Q: How can a binder hold a surface where a few oily side chains lie among many lysines and glutamates, with a largely polar loop alongside? That is the problem this site poses on a DeoR family transcriptional regulator from Bacteroidota, shown here as what may be a single domain.

The target is: IREFSNKIPNEKKTALRRSKILEELESSGQVNVAELSKEFQVSEVTIRNDLANLERNKLLVRAHGGAFKTNTLPFM

The starting nanobody is: QVQLVESGGGSVQAGGSLRLSCAASGSIDSTYAMGWYRQAPGKQRELVAAIGSLGMTLYADFVKGRFTISRDNAKNTVYLQMNSLKPEDTAVYYCKAARSFLLDDDGDDDYWGQGTQVTVSS

Structure prediction before any mutation:
Amino acid sequence: IREFSNKIPNEKKTALRRSKILEELESSGQVNVAELSKEFQVSEVTIRNDLANLERNKLLVRAHGGAFKTNTLPFM
Amino acid sequence: QVQLVESGGGSVQAGGSLRLSCAASGSIDSTYAMGWYRQAPGKQRELVAAIGSLGMTLYADFVKGRFTISRDNAKNTVYLQMNSLKPEDTAVYYCKAARSFLLDDDGDDDYWGQGTQVTVSS
């Protein structure tokens, strides 16, 4: 077996993590900071920073301990 | 003794299907993420698919919907259903367990299986 590295550079990790958060949000309608922190093994602060970035880009709406997908419902 | 036991590899013709299994035991419990890497001769090992302890999934771009990863928490076993196999899927497939869903940990608590050969002939 050849020696190899499976470490993902931090910049690519952040992009991949944010993409997966959006994917999960699309399938389930919401995401939870504590669960994401556990799955990705990063701090909750890191997850909140991810959600803040995605919200700034209008890709989700943050709420208590997580986020919901954006929608075009009349009251929004 | 910590062990990942792989099964289900073999030879098939292009267009065929195989199902890989990886049973975890010892210190690897249902809180671990698990998944599959593959390595073809002369190439670096590459991620194929991963499944997190809470059920999130990740697939490499080359999978393109042909493979499905799943998990049976009661058996602590992960499966890779491989459909529409192509000759370029020929590789040794390795099961991996790690604490991170991305399976990219470089710590002492990463675990690898021995690998199982998948050969797809045209």

A: It has to cover the oily patches while finding partners for the polar groups. In the starting model, the nanobody's CDR2 loop lies against the target's helical Lys20, Glu39 and Phe40, and CDR3 stretches from the target's Gln41 to its N-terminal loop. Every structure and binding effect discussed here is predicted by computation, not measured. Numbering is sequential along each chain, with no antibody scheme, and each nanobody mutant is compared with the parent, the best design up to that point.

Q: What does serine in place of Gly52 do, in CDR2?

A: It is predicted to diminish binding. The glycine only grazes the target's Glu39, and the mutant has no reliable pose. There may be little room for a side chain here.

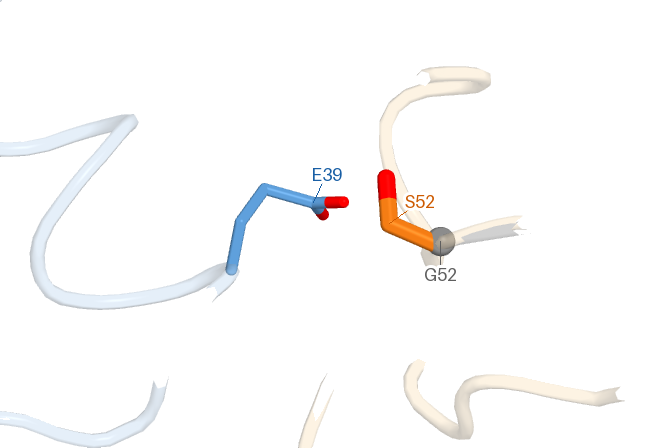
Serine in place of Gly52 near the target's Glu39, overlaid on the parent's pose, with the old residue gray, the new one orange and target residues blue. Only one of the repeated predictions is pictured each time, with dashes for its possible hydrogen bonds; the text goes by what most predictions agree on, which may be fewer bonds.

Q: And tyrosine in place of Arg99, in CDR3?

A: This substitution is predicted to diminish binding. The arginine rests on the target's Gln41. A rigid, uncharged ring may be a poor stand-in, though its placement is too uncertain to tell.

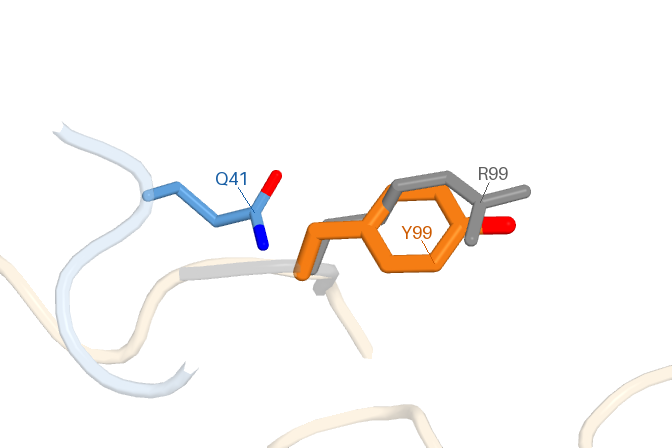
Tyrosine in place of Arg99 near the target's Gln41, overlaid on the parent's pose.

Q: What about histidine in place of Ser100 with methionine in place of Phe101?

A: Together they are predicted to diminish binding. In the parent's CDR3, Ser100 touches the target's Gln41, while Phe101 lies against the target's Lys20 and Phe40 and makes a backbone hydrogen bond with its Glu39. The mutant cannot be placed with confidence, and either change could be responsible.

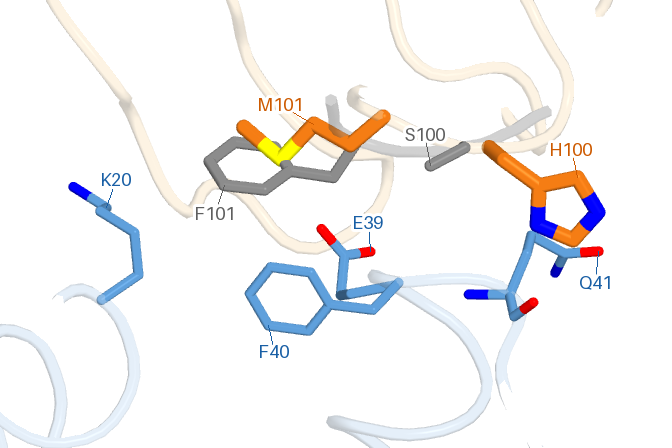
Histidine at 100 and methionine at 101, overlaid on the parent's pose, with the target's Lys20, Glu39, Phe40 and Gln41.

Q: How does leucine in place of Met56 fare, with glycine in place of Asp105?

A: The pair is predicted to diminish binding, leaving no dependable pose. Met56 in CDR2 nestles among the target's Lys20, Glu24, Glu39 and Phe40, whereas Asp105 in CDR3 just brushes the target's Asn6. Branched leucine might fit less well, or glycine might loosen the loop.

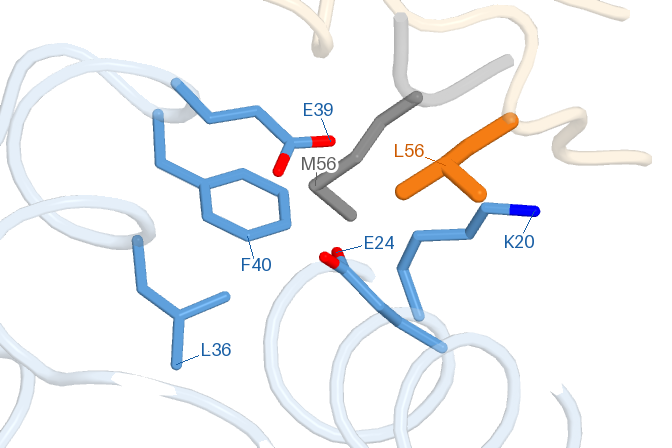
Leucine in place of Met56 among the target's Lys20, Glu24, Leu36, Glu39 and Phe40.

Q: And tyrosine in place of Leu58, with serine in place of Asp104?

A: This mutant is predicted to diminish binding, and its pose is uncertain. Leu58 in CDR2 leans on the target's Lys20. Asp104 in CDR3 forms a salt bridge with the target's Lys13, touches its Ile8 and hydrogen-bonds to that residue's backbone. This mutant alone cannot separate the two effects.

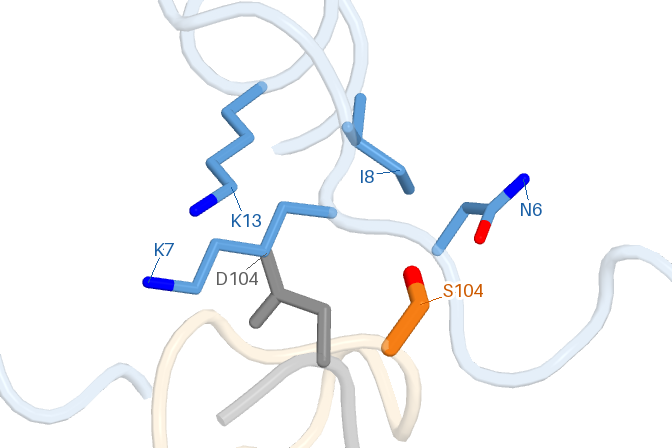
Serine in place of Asp104 beside the target's Asn6, Lys7, Ile8 and Lys13.

Q: What of serine in place of Gly52 combined with phenylalanine in place of Met56?

A: The combination is predicted to diminish binding, with no settled pose. A stiff ring might crowd the methionine's niche by the target's Phe40, but the serine is unfavorable by itself, so little can be concluded about phenylalanine.

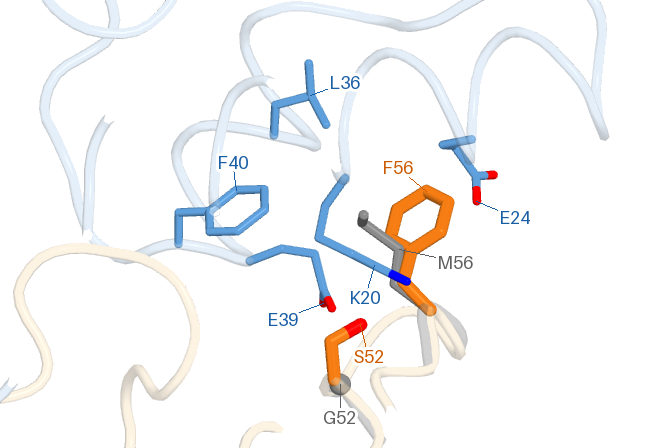
Serine at 52 and phenylalanine at 56, overlaid on the parent's pose, with the target's Lys20, Glu24, Leu36, Glu39 and Phe40.

Q: And serine in place of Asp104 on its own?

A: It is predicted to diminish binding, again without a trustworthy pose. Short, neutral serine cannot make the salt bridge to the target's Lys13, which suggests the carboxylate helps anchor CDR3. The earlier pairing therefore gives no verdict on tyrosine at 58.

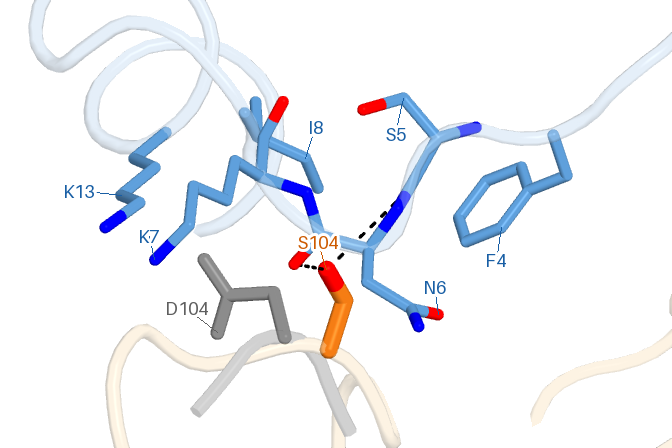
Serine in place of Asp104 with the target's Phe4 through Ile8 and Lys13.

Q: What happens with phenylalanine in place of Leu102, in CDR3?

A: It is predicted to boost binding, and this mutant becomes the parent. Leucine touches the target's Ile8, Leu16 and Phe40; the ring keeps the first two and trades Phe40 for Lys13, perhaps covering the oily patch more fully. The pose also shifts, adding hydrogen bonds from the nanobody's Arg45, Met56 and Lys96 to the target's Asn6, Glu39 and Ser5, respectively. The nanobody's Tyr37, Ser100 and Phe101 each give up a contact.

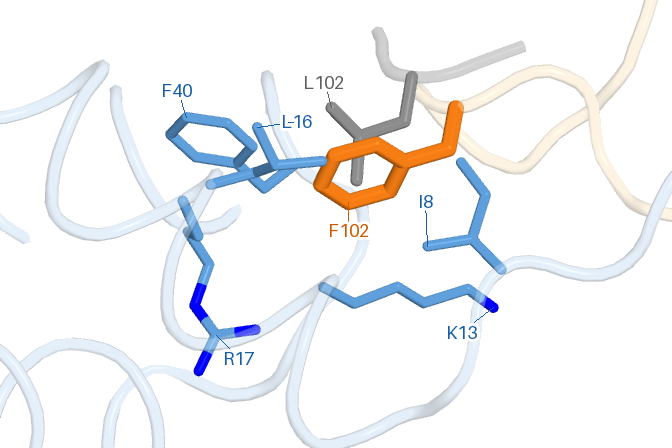
Phenylalanine in place of Leu102 among the target's Ile8, Lys13, Leu16, Arg17 and Phe40.

Q: And leucine in place of Arg99?

A: That is predicted to diminish binding sharply, with no credible pose. In this parent the arginine hardly reaches the target's Gln41, so its contacts do not explain so large an effect.

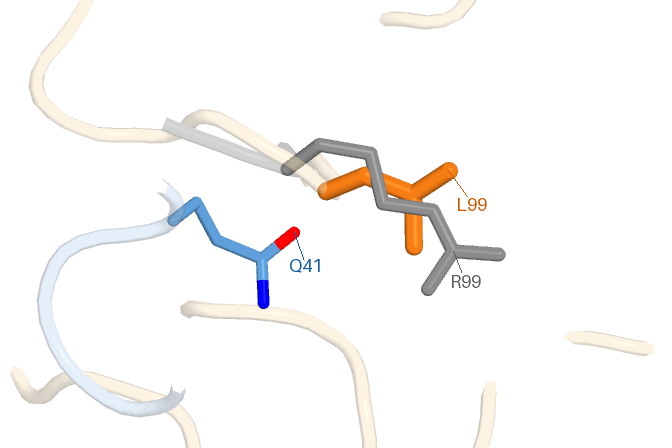
Leucine in place of Arg99 near the target's Gln41, overlaid on the parent's pose.

Q: What about isoleucine in place of Phe101?

A: Isoleucine is predicted to boost binding and is carried forward. The ring now touches only the target's Phe40, whereas isoleucine also lies against the target's Glu39 and restores the backbone hydrogen bond to it. A compact hydrophobic group may let the main chains approach. As the pose moves, the nanobody's Ser100 and Phe102 regain the target's Gln41 and Phe40, though some hydrogen bonds to the N-terminal loop go.

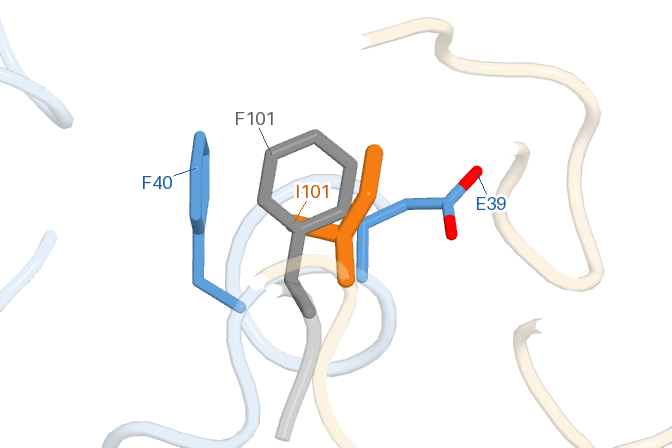
Isoleucine in place of Phe101 beside the target's Glu39 and Phe40.

Q: How about tyrosine in place of Thr31, in CDR1?

A: It is predicted to diminish binding. Threonine skims the target's Lys38 and tyrosine settles against it, so the added contact leaves the decline unexplained.

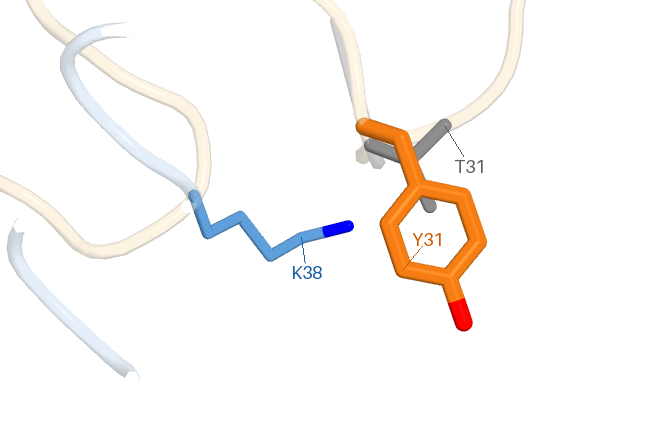
Tyrosine in place of Thr31 beside the target's Lys38.

Q: And serine in place of Gly55, in CDR2?

A: Predicted binding is essentially unchanged, and the parent stays. Both residues hydrogen-bond to the target's Glu39 through their backbone, which needs no particular side chain.

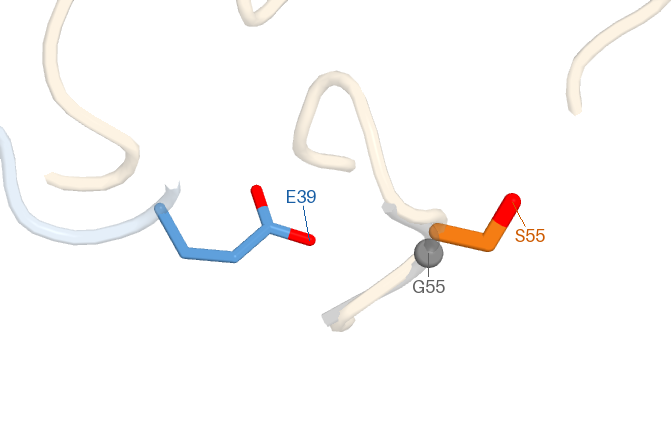
Serine in place of Gly55 beside the target's Glu39.

Q: What does aspartate in place of Leu58 do?

A: It is predicted to boost binding, giving a new parent. Leucine by now scarcely meets the target's Lys20, while aspartate lies against it and forms a salt bridge. That attraction apparently outweighs the nearby negative charge of the target's Glu23. In the nanobody's framework, Tyr37 gains a hydrogen bond to the target's Asn6, and Arg45 and Trp112 close onto the target's Phe4.

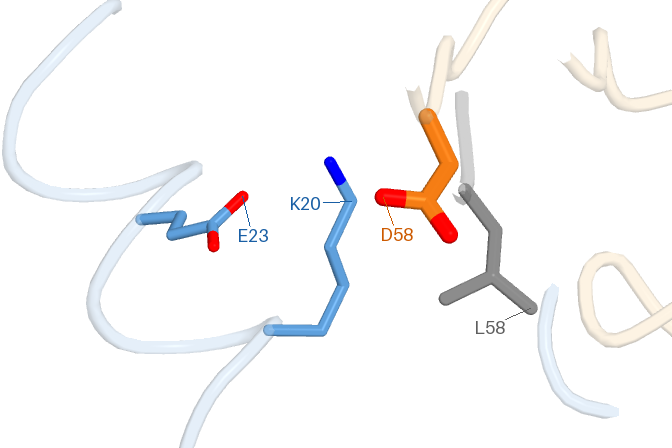
Aspartate in place of Leu58 with the target's Lys20 and Glu23.

Q: And tyrosine in place of Ile101?

A: Tyrosine is predicted to diminish binding greatly. It reaches the target's Lys20 and keeps Phe40, but loses both the packing and the backbone hydrogen bond with Glu39. The nanobody's Tyr37 and Arg99 also lose contacts, though Phe102 gains one. The bulky ring plausibly holds the main chains apart.

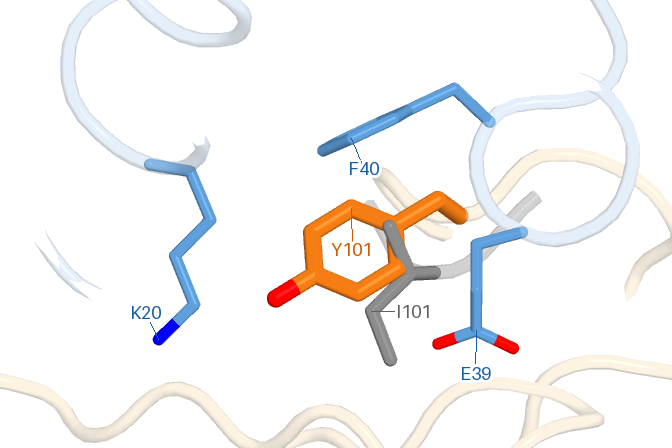
Tyrosine in place of Ile101 with the target's Lys20, Glu39 and Phe40.

Q: What about threonine in place of Gly55 with lysine in place of Asp110?

A: The two are predicted to boost binding, and both are kept. Threonine preserves the backbone hydrogen bond to the target's Glu39, and neither residue at 110, in CDR3, makes lasting contact with the target. The gains lie elsewhere: the nanobody's Asp105 makes a backbone hydrogen bond with the target's Asn6, and its Asp106 a salt bridge with the target's Lys13. An effect on loop shape is possible, but neither substitution can be credited alone.

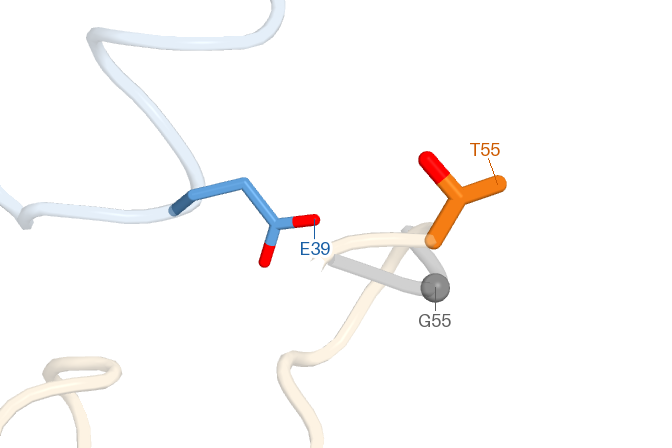
Threonine in place of Gly55 beside the target's Glu39.

Q: And aspartate in place of Ser53, in CDR2?

A: It is predicted to diminish binding severely, and no pose stands out. The serine's backbone hydrogen-bonds to the target's Glu39, so aspartate would probably bring two repelling carboxylates together.

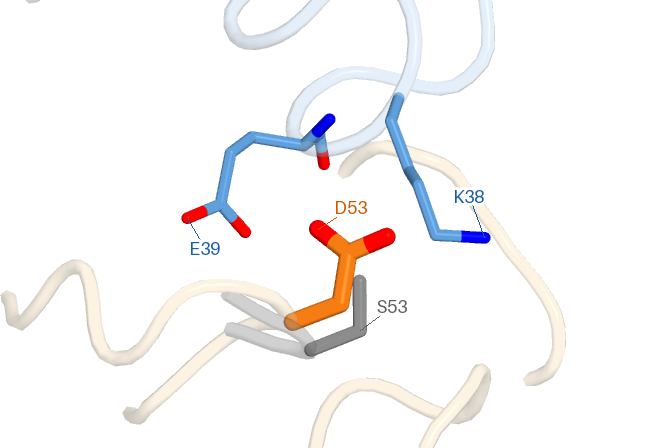
Aspartate in place of Ser53 near the target's Lys38 and Glu39, overlaid on the parent's pose.

Q: How does serine in place of Ile101 fare?

A: Serine is predicted to diminish binding by a wide margin, with the pose in doubt. It lacks the hydrocarbon surface that isoleucine lays against the target's Glu39 and Phe40, so being smaller than a ring seems not to be enough.

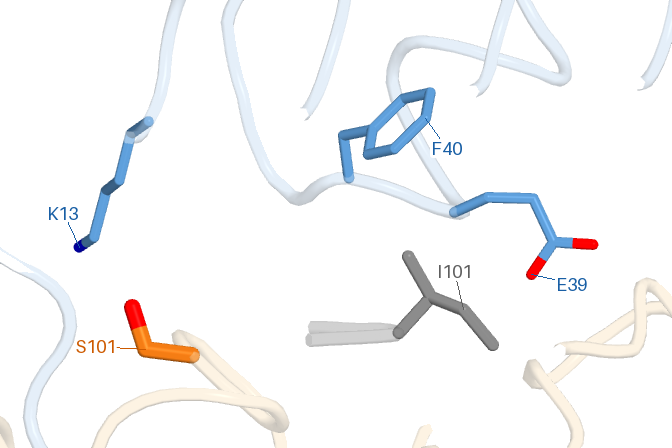
Serine in place of Ile101, overlaid on the parent's pose, with the target's Lys13, Glu39 and Phe40.

Q: And glutamine in place of Asp105?

A: The change is predicted to diminish binding. The aspartate now lies along the target's Ser5, Asn6 and Lys7, hydrogen-bonding to the first two, whereas glutamine merely brushes the target's Gln41. The nanobody's Asp104 gains a hydrogen bond to the backbone of the target's Ile8, but its Asp106 loses the salt bridge to Lys13. The shorter, charged side chain seems to seat this loop better.

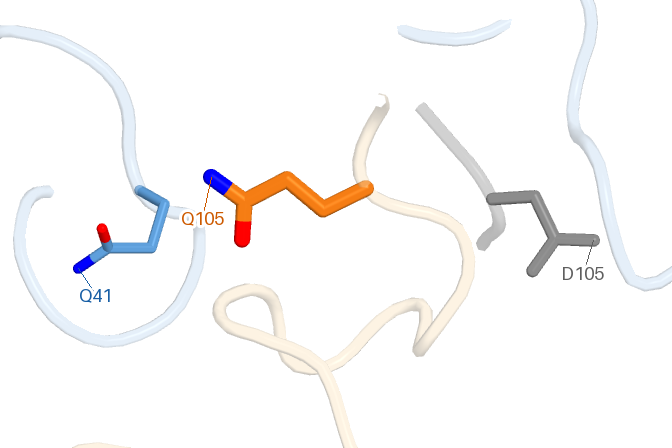
Glutamine in place of Asp105 with the target's Gln41, the parent overlaid on the mutant's pose.

Q: Which design comes out best overall?

A: The one carrying Thr55, Asp58, Ile101, Phe102 and Lys110. It is predicted to bind far better than the starting nanobody, and its interface is modelled with confidence.

Its sequence is: QVQLVESGGGSVQAGGSLRLSCAASGSIDSTYAMGWYRQAPGKQRELVAAIGSLTMTDYADFVKGRFTISRDNAKNTVYLQMNSLKPEDTAVYYCKAARSIFLDDDGDDKYWGQGTQVTVSS

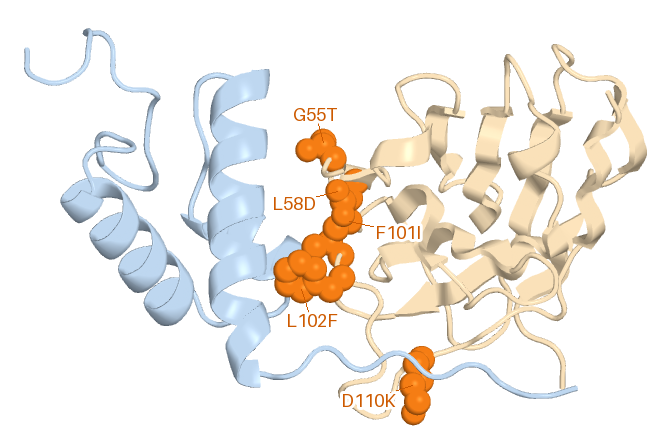
The whole final complex, with the target pale blue, the nanobody pale orange and side chains that differ from the start as orange spheres.

Q: So what does this target want from a binder?

A: The predictions favor a hydrophobic center with well-placed polar partners around it. The binder's position 101 suits a compact, branched hydrophobe against the target's Glu39 and Phe40, and 102 an aromatic ring over the target's Ile8, Leu16, Arg17 and Phe40. The CDR2 backbone from 53 to 56 hydrogen-bonds to the target's Glu39, with methionine at 56 filling the niche beside it. Aspartates are favored at 58 for the target's Lys20, at 104 and 106 for its Lys13, and at 105 for its N-terminal loop, which the framework's Tyr37, Arg45 and Trp112 also hold.

The predictions argue for keeping the binder's Gly52, Arg99 and Thr31, although the contacts say little about why. Above all, they warn against a negative charge at 53, leucine at 99, and either a bulky tyrosine or a small polar serine at 101.